User: The target is an RES domain-containing protein from bacteria: MILTVWRIIKRKHAKTAFTGKGARLYGGRWNSSGVAVIYTAQSQSLAALEMLVHLDSSELLDKYVLFGVDVEESLLSRVEVSKLPRDWRADPPPANLRAIGDEWIAIGSSAVLRVPSAVIAGESNFLINPRHCDFSKLRIGEPVPFRFDPRLKTP

The starting minibinder is: MTEKEIMEKMNEIQTKALKELGFKGELSDFGDNGPVPEQFEKLKDKAKSDEDLVERVKKWFLSD

Predicted structure:
């Protein structure tokens, strides 16, 4: 009925964590620049790992908060992995992935879109449309401090 | 500077700052964790050079 999805973000950005501004400014795997989208993960561990694949400085691993977002399953749609191009996991991602998220935003068919993780096979990330009429039905929890385990920091 | 040139400068400086801090991704992979344009402009207004601006942006990424 209800699932919780997770977002880790720098503490200083906590007040704007659900505007989609970063994706709007820079694009993402599933959206073109100019399109506001919020990226969340199915679990706290996946949210952390999605960041860690790009971070190798211990200094960049500090000062984060974690949000939980409760989502009723009726607000979800999903992308089927079997219908994606073979290179969908590439880094940088193929342009046609951005078209999928852009079209989902433009149509406004659901508040939340389940997409496969390029990092962990079989796991999912969840895109949130901040301008969808059902966005207000999401329950955004209070941010809590999030600390990456110190053993992740390189000496 | 045109709006396009301002955005190009912001992206150039942030990319250099993140690379110097050991970030391996694209700006889109850092996403909301970077400064917004208004915050960047405040840093740019104080900077004496592009090199100084890179250092100020690095400090911004590391601060509260």
């Amino acid at each position: 009925m209800i699932l919780t999805v997770w977002r880790i973000i720098k503490r200083k950005h906590a007040k704007t964590a659900f505007t989609g501004k970063g994706a709007r400014l820079y694009g993402g795997r599933w959206n073109s620049s100019g399109v506001a989208v919020i990226y969340t993960a199915q679990s706290q561990s996946l949210a952390a790992l999605e960041m860690l694949v790009h971070l190798d400085s211990s200094e960049l691993l500090d000062k984060y908060v974690l949000f939980g977002v409760d989502v009723e399953e009726s607000l979800l749609s999903r992308v089927e992995v079997s219908k994606l191009p073979r290179d969908w996991r590439a880094d940088p991602p193929p342009a046609n992935l951005r078209a999928i998220g852009d079209e989902w935003i433009a149509i406004g068919s659901s508040a939340v879109l389940r997409v496969p993780s390029a990092v962990i096979a079989g796991e999912s990330n969840f895109l949130i449309n901040p301008r969808h009429c059902d966005f207000s039905k999401l329950r955004i929890g209070e941010p809590v401090p999030f600390r990456f385990d110190p053993r992740l920091k390189t000496p | 500077m045109t709006e396009k040139e301002i955005m190009e400068k912001m992206n150039e400086i942030q990319t250099k700052a993140l690379k110097e801090l050991g970030f391996k991704g694209e700006l889109s992979d850092f996403g909301d964790n970077g400064p917004v344009p208004e915050q960047f402009e405040k840093l740019k207004d104080k900077a004496k050079s592009d090199e100084d601006l890179v250092e100020r942006v690095k400090k911004w990424f590391l601060s509260d």

Where do they meet?

Reply: The target offers a basic stretch (R7, K10, R11, K12) next to H13, a helix bearing Y26, and a largely nonpolar patch around H54, L55 and L60. All structures and binding effects here are computed, not measured.

User: Up, down, or flat: how do G31N and G34L together affect binding?

Reply: Up, by prediction. Binder G31, in helix 2, only grazes the target, whereas N31 rests against target G22, A23 and Y26 and hydrogen-bonds to the G27 backbone. In the following loop, L34 keeps glycine's backbone bond to target H13 and adds packing against Y26. Both plausibly fill empty space, though their contributions can't be separated. The pair carries forward.

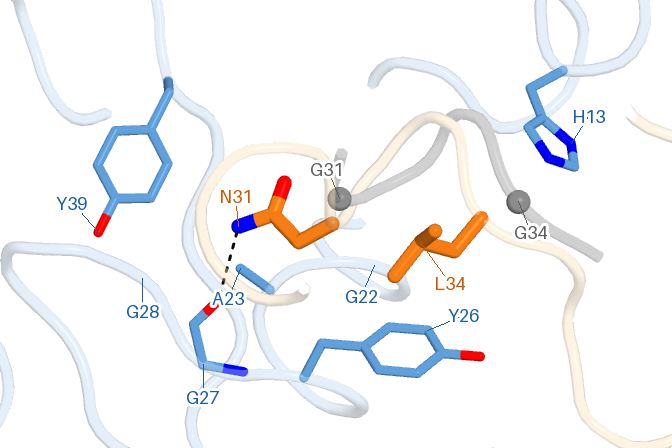
G31N and G34L near target H13, G22, A23, Y26 and G27, with old side chains gray, new ones orange and target residues blue. Throughout, dashed lines are the polar contacts of just the one model drawn; the text goes by what most predictions agree on, which may be fewer bonds.

User: Is R56K harmful or helpful?

Reply: Neither, the predictions suggest. This helix 4 position makes no lasting target contact with either positive side chain. R56 stays.

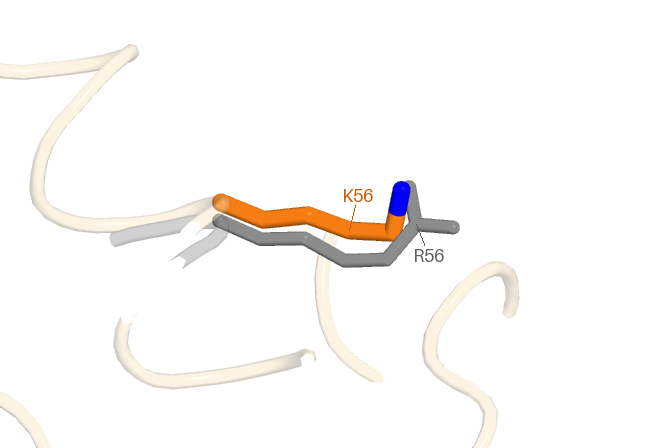
R56K, with no target residue close enough to draw.

User: Suppose L27V is introduced. What happens?

Reply: Predicted binding weakens sharply. In helix 2, L27 only brushes target Y26, while valine packs against it, as binder N11 now does. These contacts don't explain the loss, though valine's branched shape may suit the helix poorly.

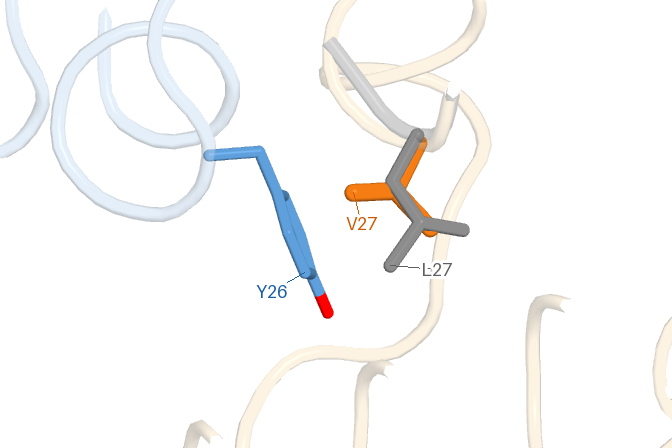
L27V beside target Y26.

User: Real talk, are Q39S, L62W and S63E together bad news?

Reply: Yes, predicted binding suffers badly. Beforehand, Q39 in helix 3 grazes target H13, L62 in helix 4 lies against target E59, and S63 in the tail hydrogen-bonds to target K12. The variant can't be placed reliably on the target, and no single mutation can be blamed.

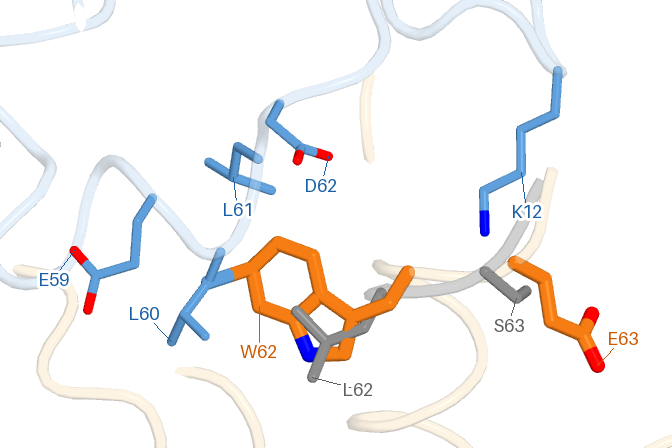
L62W and S63E near target K12, E59 and L60.

User: Up, down, or flat for F23L?

Reply: Down, as modelled. The binder's loop residue F23 touches both target H54 and L55, while leucine reaches only H54. The broader aromatic ring probably spans this patch better.

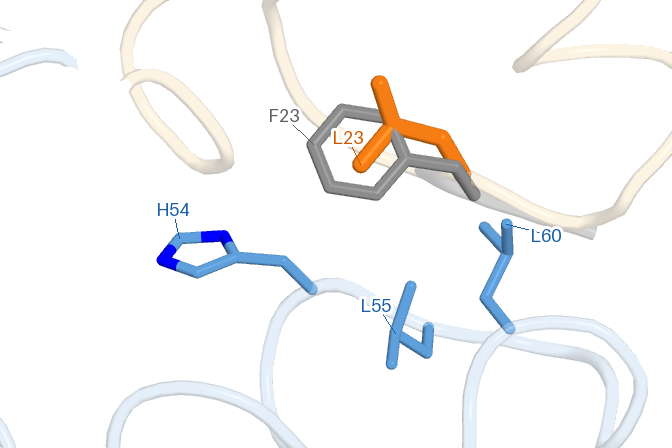
F23L near target H54, L55 and L60.

User: Does D64K help or harm?

Reply: It is predicted to harm binding greatly. The binder's terminal D64 forms salt bridges with target R11 and K63, and with lysine no dependable binding arrangement emerges. Reversing the charge likely turns attraction into repulsion.

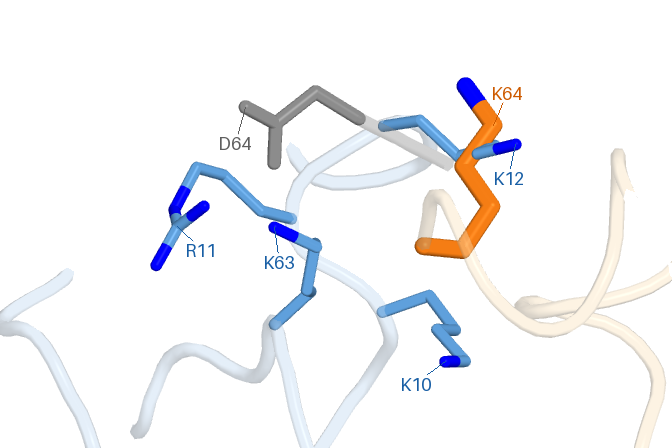
D64K laid onto the earlier pose, near target R11 and K63.

User: What if D29S and W60Q go in together?

Reply: Binding is expected to weaken severely. D29 in helix 2 leans on target H54, close to the like-charged D91. W60 in helix 4 covers target K12 and H13, with a backbone bond to K12. The variant's placement is uncertain. Lost tryptophan packing might outweigh any relief from repulsion, but this step isolates neither mutation.

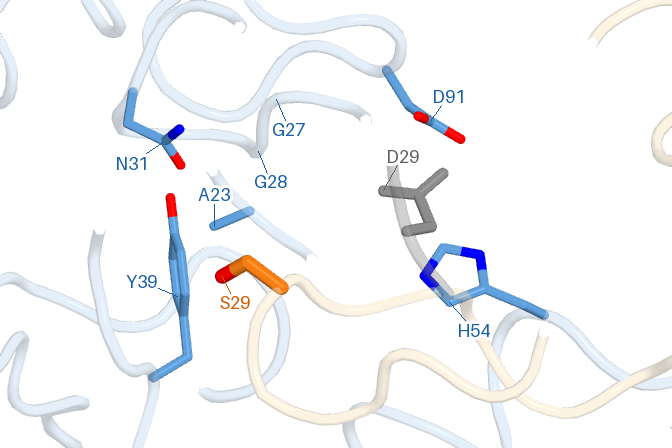
D29S laid onto the earlier pose, near target H54 and D91.

User: Is N31H bad news for binding?

Reply: No, the prediction is neutral. Histidine preserves this helix 2 position's packing and its bond to the target G27 backbone. It also reaches target Y39, without evident benefit, so N31 stays.

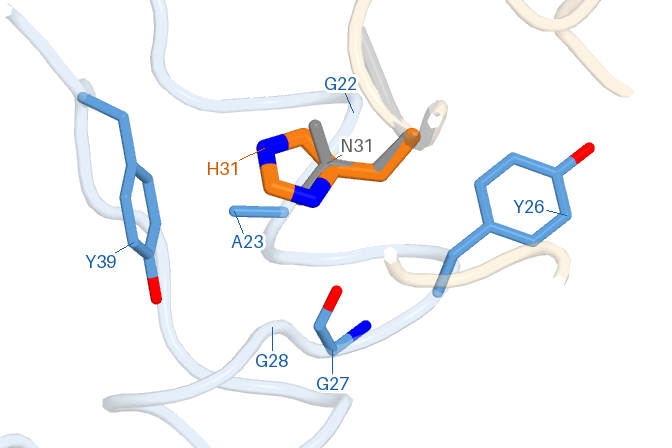
N31H among target G22, A23, Y26, G27 and Y39.

User: Which way does L21E move binding?

Reply: Far down, by prediction. L21 in helix 1 nestles against target L60, and its backbone bonds to target S57. Glutamate holds neither contact, probably because a charge is ill suited to this greasy spot near target E59.

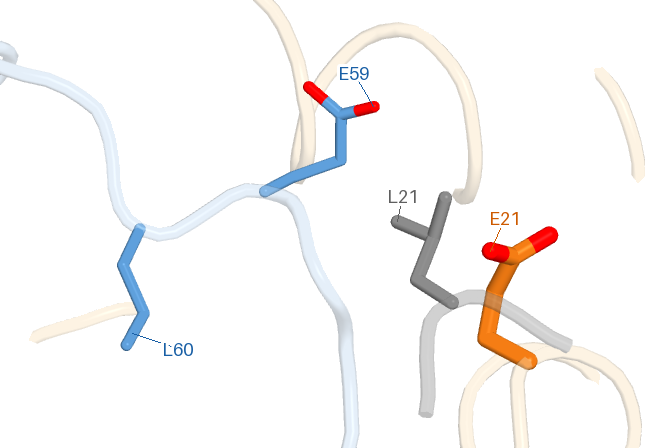
L21E beside target E59 and L60.

User: Is L34D harmful or helpful?

Reply: Very harmful, as computed. The binder loop loses its packing against target Y26 and its backbone bond to H13, while binder N31 loses contact with target G22 and A23. Aspartate seems a poor substitute for nonpolar surface beside the tyrosine ring.

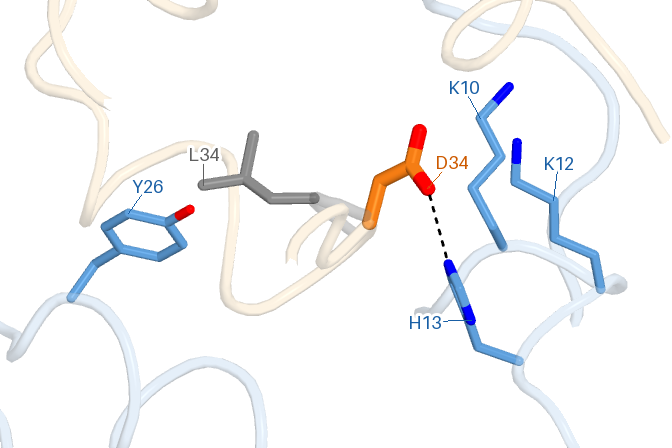
L34D near target H13 and Y26.

User: Suppose the binder gets N33Y. What then?

Reply: Predicted binding falls steeply. N33 in helix 2 touches target K10 and hydrogen-bonds to its backbone. Tyrosine bonds to the target I8 backbone instead and lies against I9, K10, M51 and Y64. That broader contact doesn't explain the drop, though binder L18 losing target L60, and binder D32 losing target A23, suggest the ring disturbs the fit.

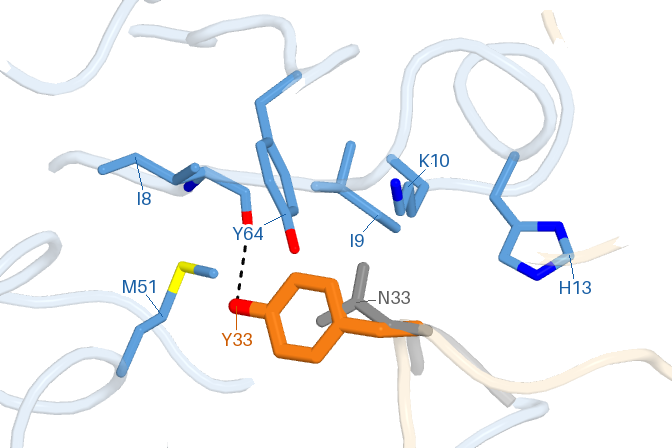
N33Y among target I8, I9, K10, M51 and Y64.

User: Honestly, is combining N11H, K44L and K59E bad news?

Reply: No, good news: predicted binding rises. N11 in helix 1 skims target Y26, whereas H11 has no stable contact. Binder positions 44 and 59, in helices 3 and 4, have none before or after. The contacts leave the gain unexplained, and all three mutations join the best design so far.

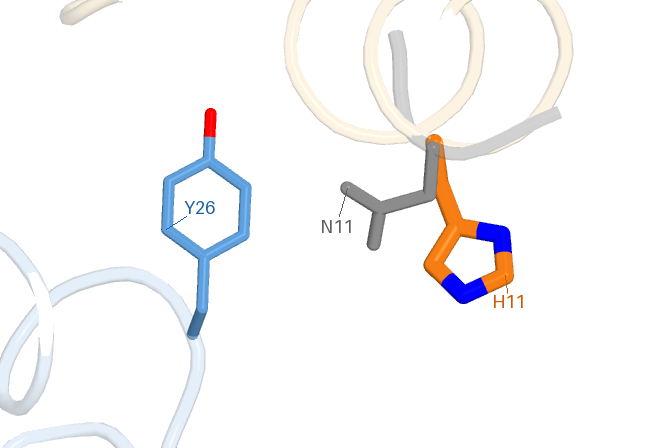
N11H near target Y26.

User: Up, down, or flat with S63Q?

Reply: Flat, as modelled. This tail position loses its side-chain hydrogen bond to target K12 but retains the backbone one, so the serine hydroxyl looks dispensable. S63 stays.

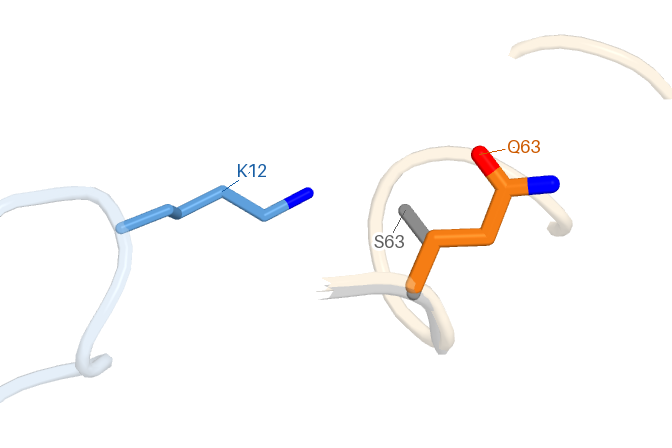
S63Q beside target K12.

User: Are D32I and Q39E together harmful or helpful?

Reply: Strongly harmful, by prediction. D32 in helix 2 makes a salt bridge with target R7 and hydrogen bonds to the G22 and A23 backbone, while isoleucine merely rests against R7. Binder position 39 loses its faint touch on target H13. The missing aspartate network is the likelier cause, although the mutations aren't separated.

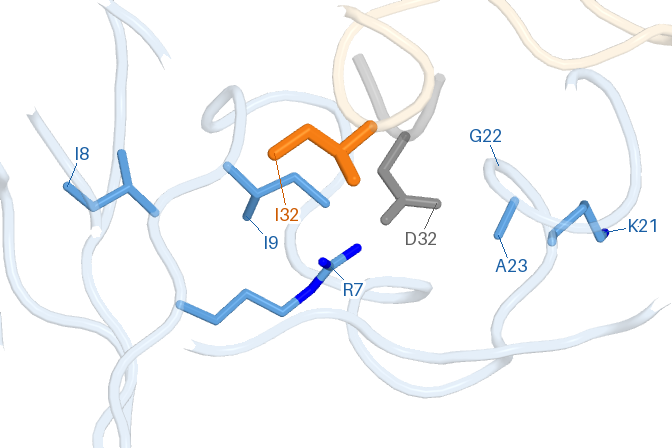
D32I near target R7, I9, G22 and A23.

User: What would F23V do?

Reply: It would weaken predicted binding greatly. Valine scarcely reaches target H54 and L55, which phenylalanine covers, and binder helix 1 loses contacts with target S57 and L60. Together with F23L, this suggests that the smaller the side chain at this loop position, the greater the cost.

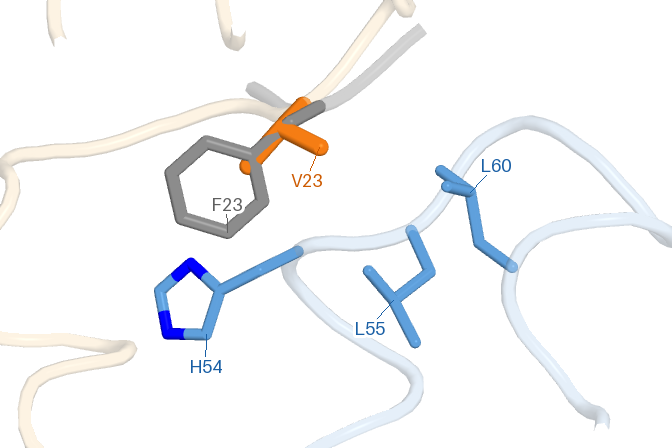
F23V near target H54, L55 and L60.

User: Real talk, is P35M bad news?

Reply: No, predicted binding improves, and the mutation is kept. This loop position makes a backbone hydrogen bond to target Y26 with either residue, while binder S28 loses its contact with target G27. The contacts don't account for the gain, though removing proline's rigid ring may let the loop settle better.

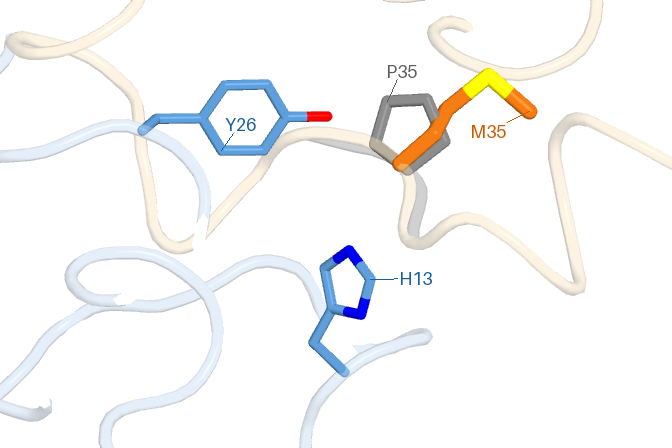
P35M near target H13 and Y26.

User: Which design is best overall, and what does this target want?

Reply: The best carries N11H, G31N, G34L, P35M, K44L and K59E, and is predicted to bind far better than the start: MTEKEIMEKMHEIQTKALKELGFKGELSDFNDNLMVPEQFEKLLDKAKSDEDLVERVKEWFLSD

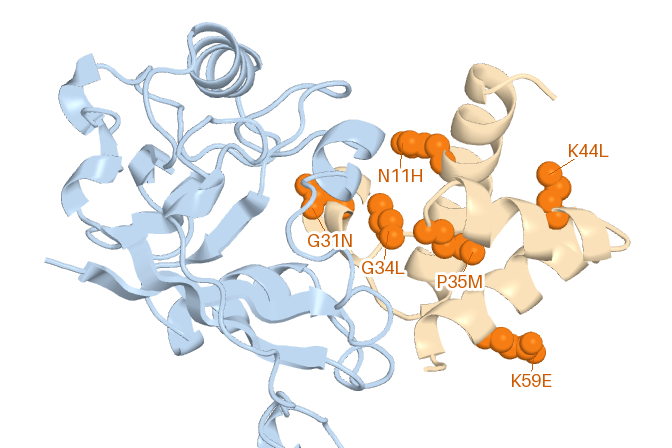
The final complex, with the target pale blue, the binder pale orange and side chains that differ from the start as orange spheres.

The predictions favor nonpolar binder side chains against the target's H54, L55 and L60 patch, especially leucine at 21 and an aromatic ring at 23. Around target Y26, they favor binder leucines at 27 and 34, methionine over proline at 35, and a hydrogen-bonding asparagine or histidine at 31.

Along the target's basic stretch, they favor acidic D32 facing R7, D64 facing R11, a compact N33 at the K10 backbone, and probably W60 over K12 and H13.

They disfavor shrinking binder F23, placing acids at 21 or 34, reversing the charge at 64, and using valine at 27 or tyrosine at 33, even though those last two add contacts.